# Nanobody design against a SirA family protein

The target is a SirA family protein from Pasteurellaceae.

Target sequence: MPVLDLRRYHCPIPLLMTKDALEKLAKGHYLEIQFGNTSAVKDFEVLCKEMGYRIISCKKLTALNGQIEYEMKISN

Starting nanobody, numbered sequentially along its chain: DVQLVESGGGLVQPGGSLRLSCAASESIVRRNNMAWYRQGPGEQRELVAVITRGDETDYADSVKGRFTISRDNAKNMVYLLMSNLRPEDTAVYYCNRLVGGPWGQGTQVTVSS

All structures and binding outcomes here are computer predictions, not measurements.

## The loops around target D20

Q: Binder N33 in CDR1 hydrogen-bonds to target D20 and rests against it. Binder R53 in CDR2 forms a salt bridge with target E23 and sits near the like-charged K19. Do N33->R and R53->N together damage predicted binding?

A: They do; predicted binding suffers, and the starting sequence remains the working design. The mutant has no reliable pose. Crowding at D20 or loss of the salt bridge could be responsible, but the paired swaps cannot be separated.

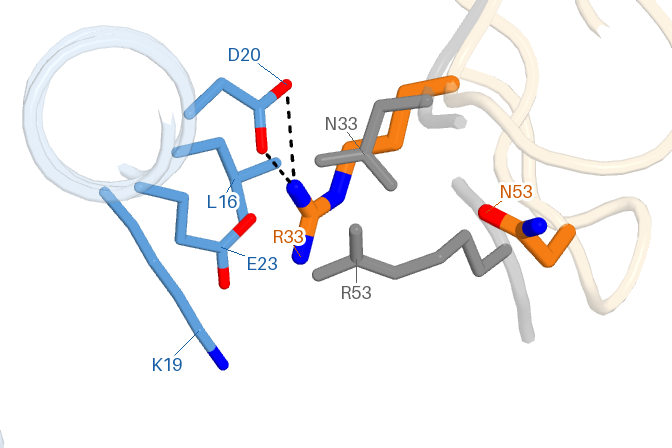
N33->R and R53->N near target L16, K19, D20 and E23, with old side chains gray, new ones orange and target residues blue. Here and below, any dashes link polar atoms that lie close in one sampled model; the text goes by what most predictions agree on, which may be fewer bonds.

Q: Binder N33 contacts target D20, while L98 in CDR3 lies against target L16 and M17. Could N33->Y with L98->T give a tighter hold?

A: No, the predicted hold is far looser, and both swaps are dropped. The model cannot place this mutant with confidence. A small polar residue grows bulky while a hydrophobic one shrinks, and either change might spoil the fit.

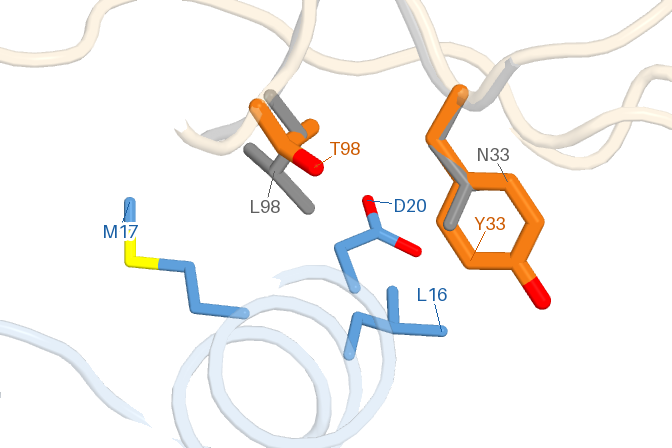
N33->Y and L98->T, laid onto the earlier design's pose, near target L16, M17 and D20.

Q: Binder V99 in CDR3 nestles against target L4, M17 and D20, and makes a backbone hydrogen bond with K24. How does predicted affinity change with V99->D?

A: It falls sharply, so valine stays. No dependable pose emerges. Aspartate probably suits this spot poorly because it brings a negative charge up to hydrophobic side chains and the acidic D20.

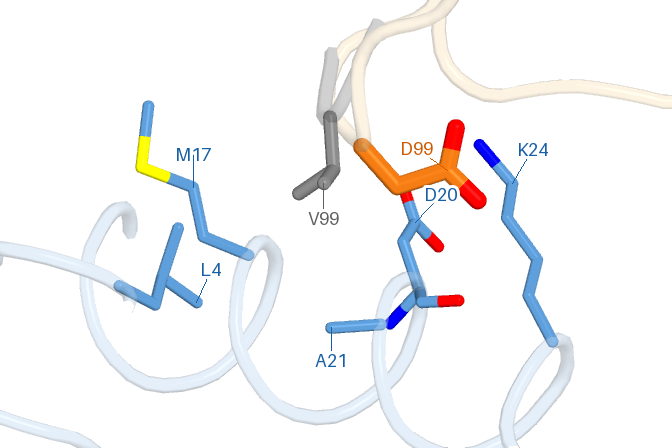
V99->D, laid onto the earlier design's pose, near target L4, M17, D20, A21 and K24.

Q: Binder L98 covers target L16 and M17. Does L98->F on its own damage predicted binding?

A: It does; predicted binding suffers badly, and leucine is kept. The mutant's placement is uncertain. Phenylalanine is also hydrophobic, so the likely problem is the shape of its larger, rigid ring.

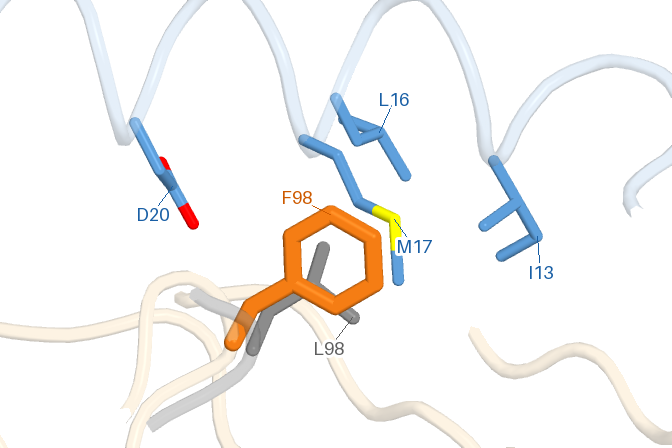
L98->F, laid onto the earlier design's pose, near target I13, L16, M17 and D20.

Q: Binder N33 and V99 both touch target D20, and V99 also meets L4, M17 and K24. Could N33->T with V99->Y tighten the hold?

A: No, the modelled hold is much looser, and neither swap is kept. There is no trustworthy pose to inspect. Threonine may be too short for the hydrogen bond, or tyrosine too large for the valine's place.

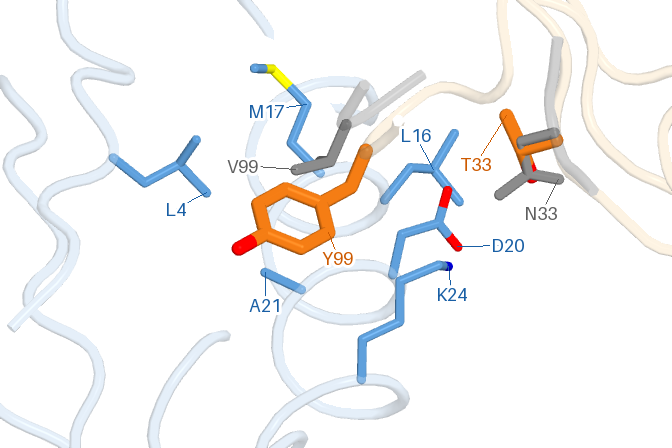
V99->Y and N33->T near target L4, L16, M17, D20, A21 and K24.

## Target K24 and the neighboring helix surface

Q: Binder R97 in CDR3 lies close to target K24, which is also positive. How does predicted affinity change with R97->E?

A: It rises, and this mutant becomes the working design. E97 forms a salt bridge with K24. Turning a repulsion into an attraction is the likely source of the gain.

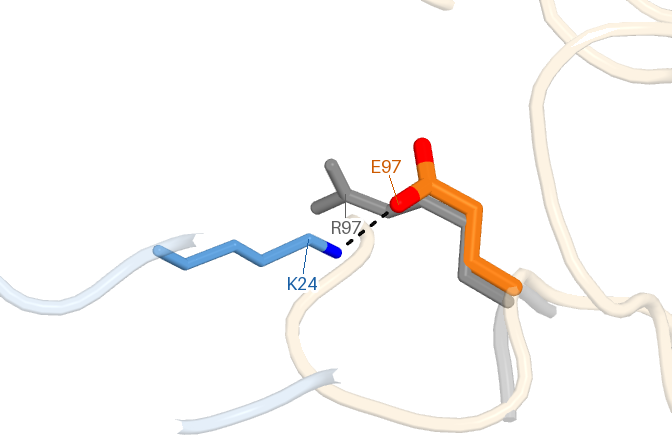
R97->E beside target K24.

Q: Binder V99 now rests on target M17, D20 and A21, keeping its backbone hydrogen bond with K24. Does V99->W damage predicted binding?

A: It does; predicted binding suffers severely, and valine stays. The model finds no convincing pose. Taken with the aspartate and tyrosine mutants, this suggests a site suited to a small, nonpolar side chain.

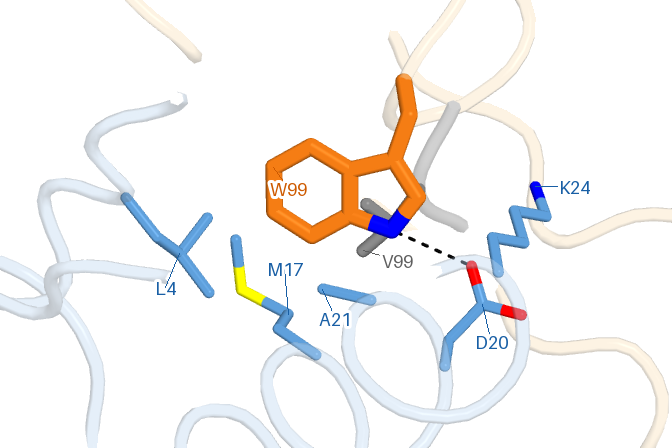
V99->W near target L4, M17, D20, A21 and K24.

Q: Binder N33 still hydrogen-bonds to target D20. Could N33->Y alone give a tighter hold?

A: No, the predicted hold is far looser, so asparagine remains. The pose is unresolved, but this mutant shows that tyrosine can cause the drop without a second swap. Its hydroxyl can donate a hydrogen bond, yet probably lies too far out to replace the compact amide.

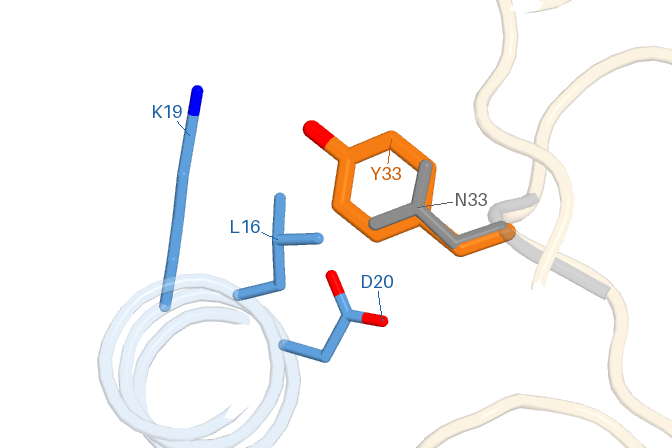
N33->Y, laid onto the earlier design's pose, near target L16, K19 and D20.

Q: Binder L98 still sits on target L16 and M17. How does predicted affinity change with L98->F now that E97 is next door?

A: It falls steeply, and the swap is set aside. Again no reliable pose appears. The better charge pairing nearby apparently does not make up for a ring that fits poorly.

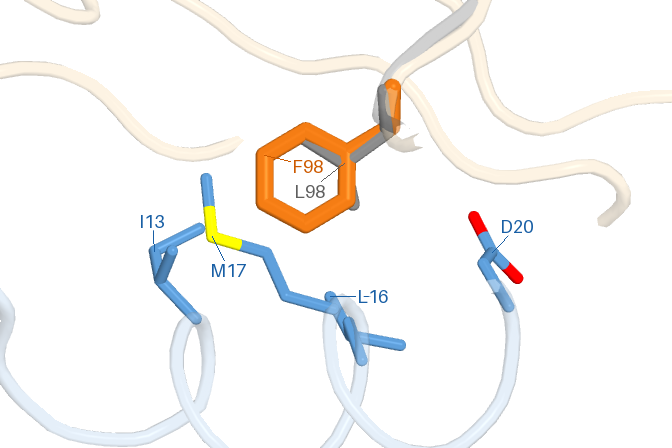
L98->F, laid onto the earlier design's pose, near target I13, L16, M17 and D20.

## The CDR1 and CDR2 edges of the interface

Q: Binder N32 in CDR1 has no consistent contact with the target. Does N32->W damage predicted binding?

A: It doesn't; predicted binding improves, and W32 joins E97 in the working design. The tryptophan lies across target D20, E23 and K24. Charged side chains have nonpolar carbons too, and a broad ring can plausibly cover them from a position that had no steady contact to lose.

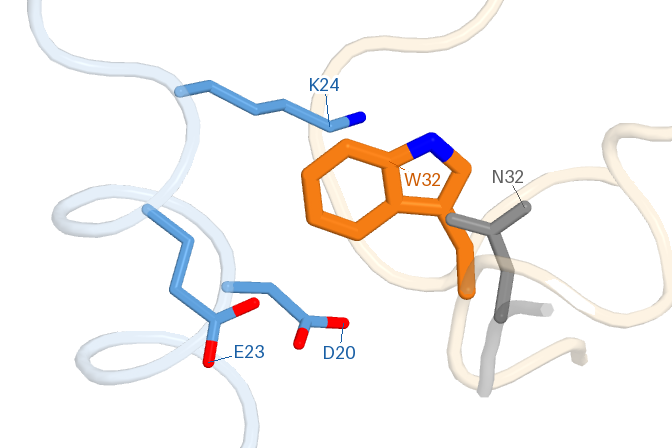
N32->W near target D20, E23 and K24.

Q: Binder D58 in CDR2 rests on target P12, and G100 in CDR3 only grazes target K24. Could D58->Y with G100->P give a tighter hold?

A: Yes, the predicted hold is tighter, and both swaps enter the working design. Y58 covers P12 and reaches L16, while P100 just brushes M17. Binder V99 loses its packing against D20 and A21. Tyrosine probably suits the nonpolar patch better than aspartate, and proline may stiffen the loop, but neither can be credited alone.

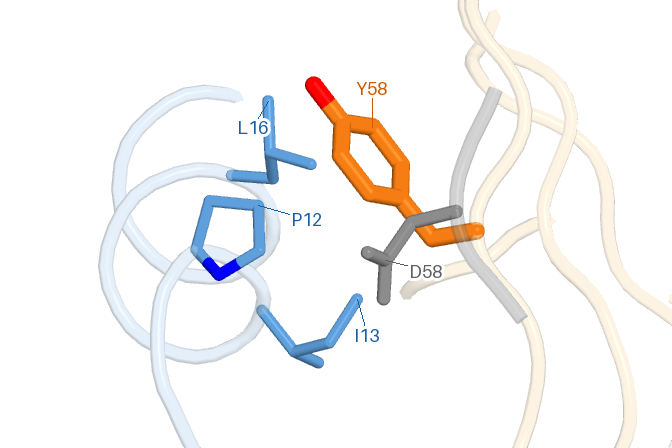
D58->Y near target P12, I13 and L16.

## Target L16 and M17 and the charged side of their helix

Q: Binder L98 continues to contact target L16 and M17. How does predicted affinity change with L98->T alone?

A: It falls a long way, so leucine is retained. T98 makes only glancing contact with M17 and D20. The shorter, more polar side chain seems unable to cover the hydrophobic patch.

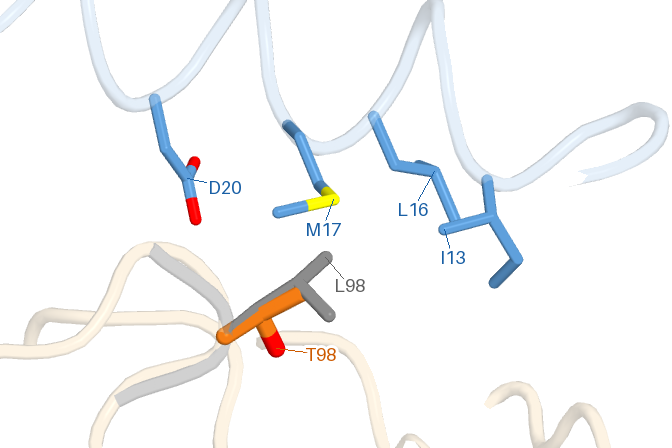
L98->T near target I13, L16, M17 and D20.

Q: Binder R53 now forms salt bridges with target D20 and E23. Does R53->Y damage predicted binding?

A: It does; predicted binding suffers, and arginine stays. Y53 finds no lasting contact with the target. A neutral ring cannot supply the positive charge that these acidic residues appear to favor.

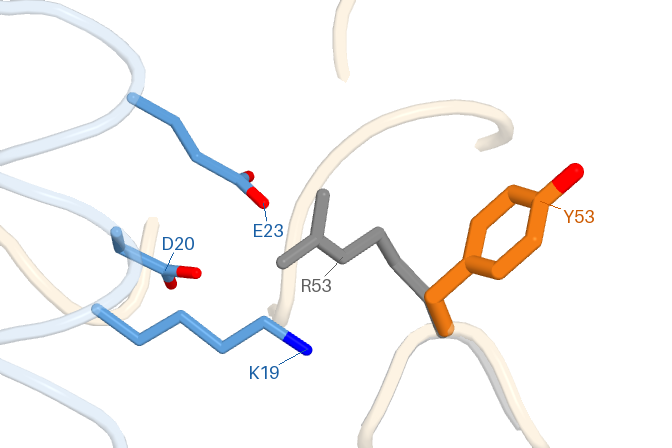
R53->Y near target K19, D20 and E23.

Q: Binder L98 packs against target L16 and M17. Could its isomer, through L98->I, give a tighter hold?

A: No, the computed hold is far looser, and the working design is unchanged. I98 touches target I13, L16, M17 and D20, but binder W32 loses contact with D20, E23 and K24. Branching closer to the backbone may shift the way the binder sits. Along with phenylalanine and threonine, this points to a need for leucine's particular shape, and shows that wider local contact can come at a cost elsewhere.

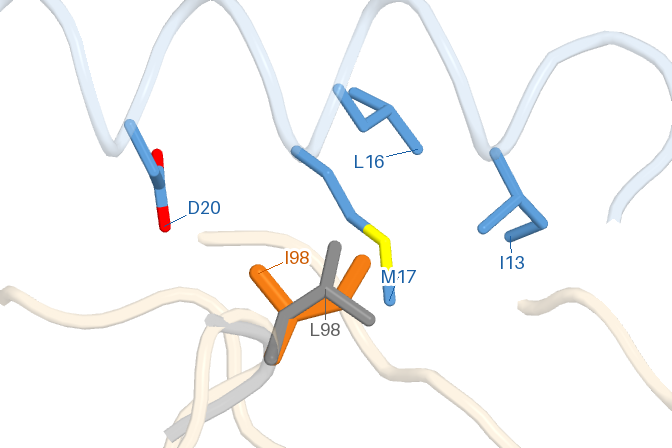
L98->I near target I13, L16, M17 and D20.

Q: Binder R53 pairs with target D20 and E23, while Y58 covers target P12 and L16. How does predicted affinity change with R53->K and Y58->D together?

A: It falls sharply, and neither swap is carried forward. K53 keeps the salt bridge with E23 but not with D20, and D58 only skims P12 and I13. Binder W32 also comes away from D20, E23 and K24. Lysine's smaller charged tip and the missing aromatic ring may both matter, but their shares are unknown.

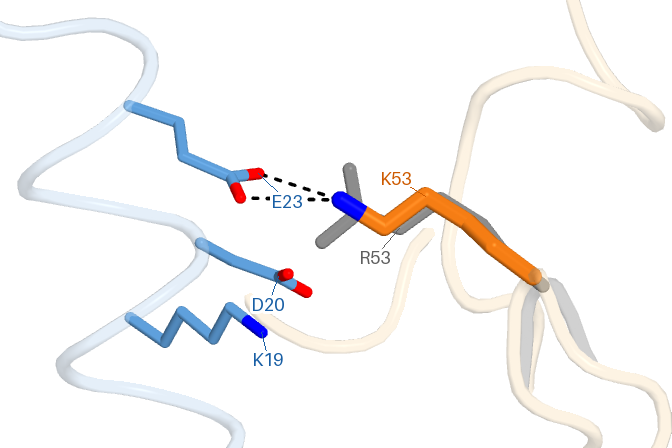
R53->K near target K19, D20 and E23.

Q: Binder W32 lies over target D20, E23 and K24. Does the reverse swap, W32->N, damage predicted binding?

A: It does; predicted binding suffers, so tryptophan stays. N32 makes only faint contact with K24, and binder V99 loses its backbone hydrogen bond to that residue. The ring probably adds packing of its own and may also help keep CDR3 seated.

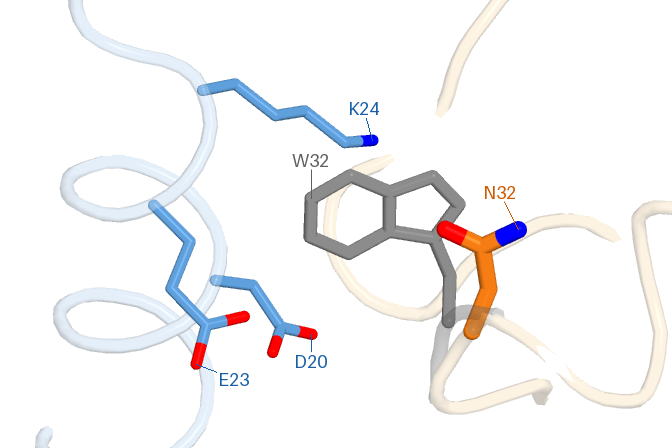
W32->N near target D20, E23 and K24.

## The whole interface

The best design overall carries N32->W, D58->Y, R97->E and G100->P. It is predicted to bind far better than the starting nanobody, and its interface is modelled with confidence.

Final sequence: DVQLVESGGGLVQPGGSLRLSCAASESIVRRWNMAWYRQGPGEQRELVAVITRGDETYYADSVKGRFTISRDNAKNMVYLLMSNLRPEDTAVYYCNELVPGPWGQGTQVTVSS

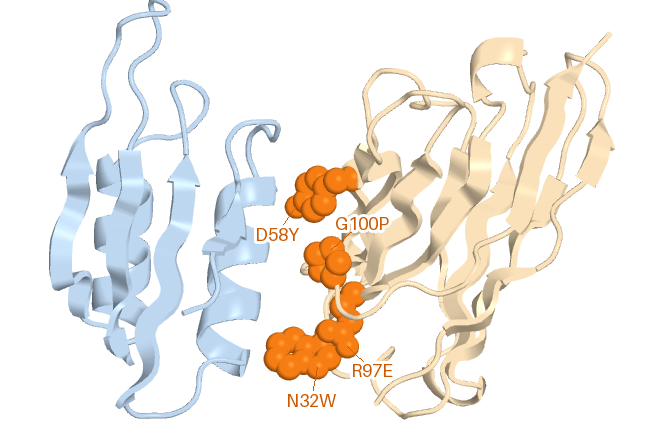
The whole final complex, with the target pale blue, the binder pale orange and side chains that differ from the start as orange spheres.

## What this target wants from a binder

On the target's hydrophobic patch, the predictions favor closely fitted side chains: leucine at binder position 98 against L16 and M17, and a small, nonpolar valine at 99 against M17, with its backbone bonded to K24. An aromatic residue at 58 covers target P12 and L16, though Y58 is only ever changed alongside another swap, as is P100.

On the charged side of the helix, they favor complementary partners: glutamate at binder position 97 for target K24, arginine at 53 for D20 and E23, and a compact asparagine at 33 for D20. A broad tryptophan at 32 covers D20, E23 and K24.

Further contacts come from binder Q44 with target R8, L47 with Y9 and I13, V50 with I13, and T52 with L16. No mutant tests these positions.

The predictions argue against a positive charge at binder position 97, tyrosine at 33 or 53, and an acid or a large ring at 99. They also disfavor phenylalanine, threonine and even isoleucine at 98, and caution against swaps that pull W32 off the helix.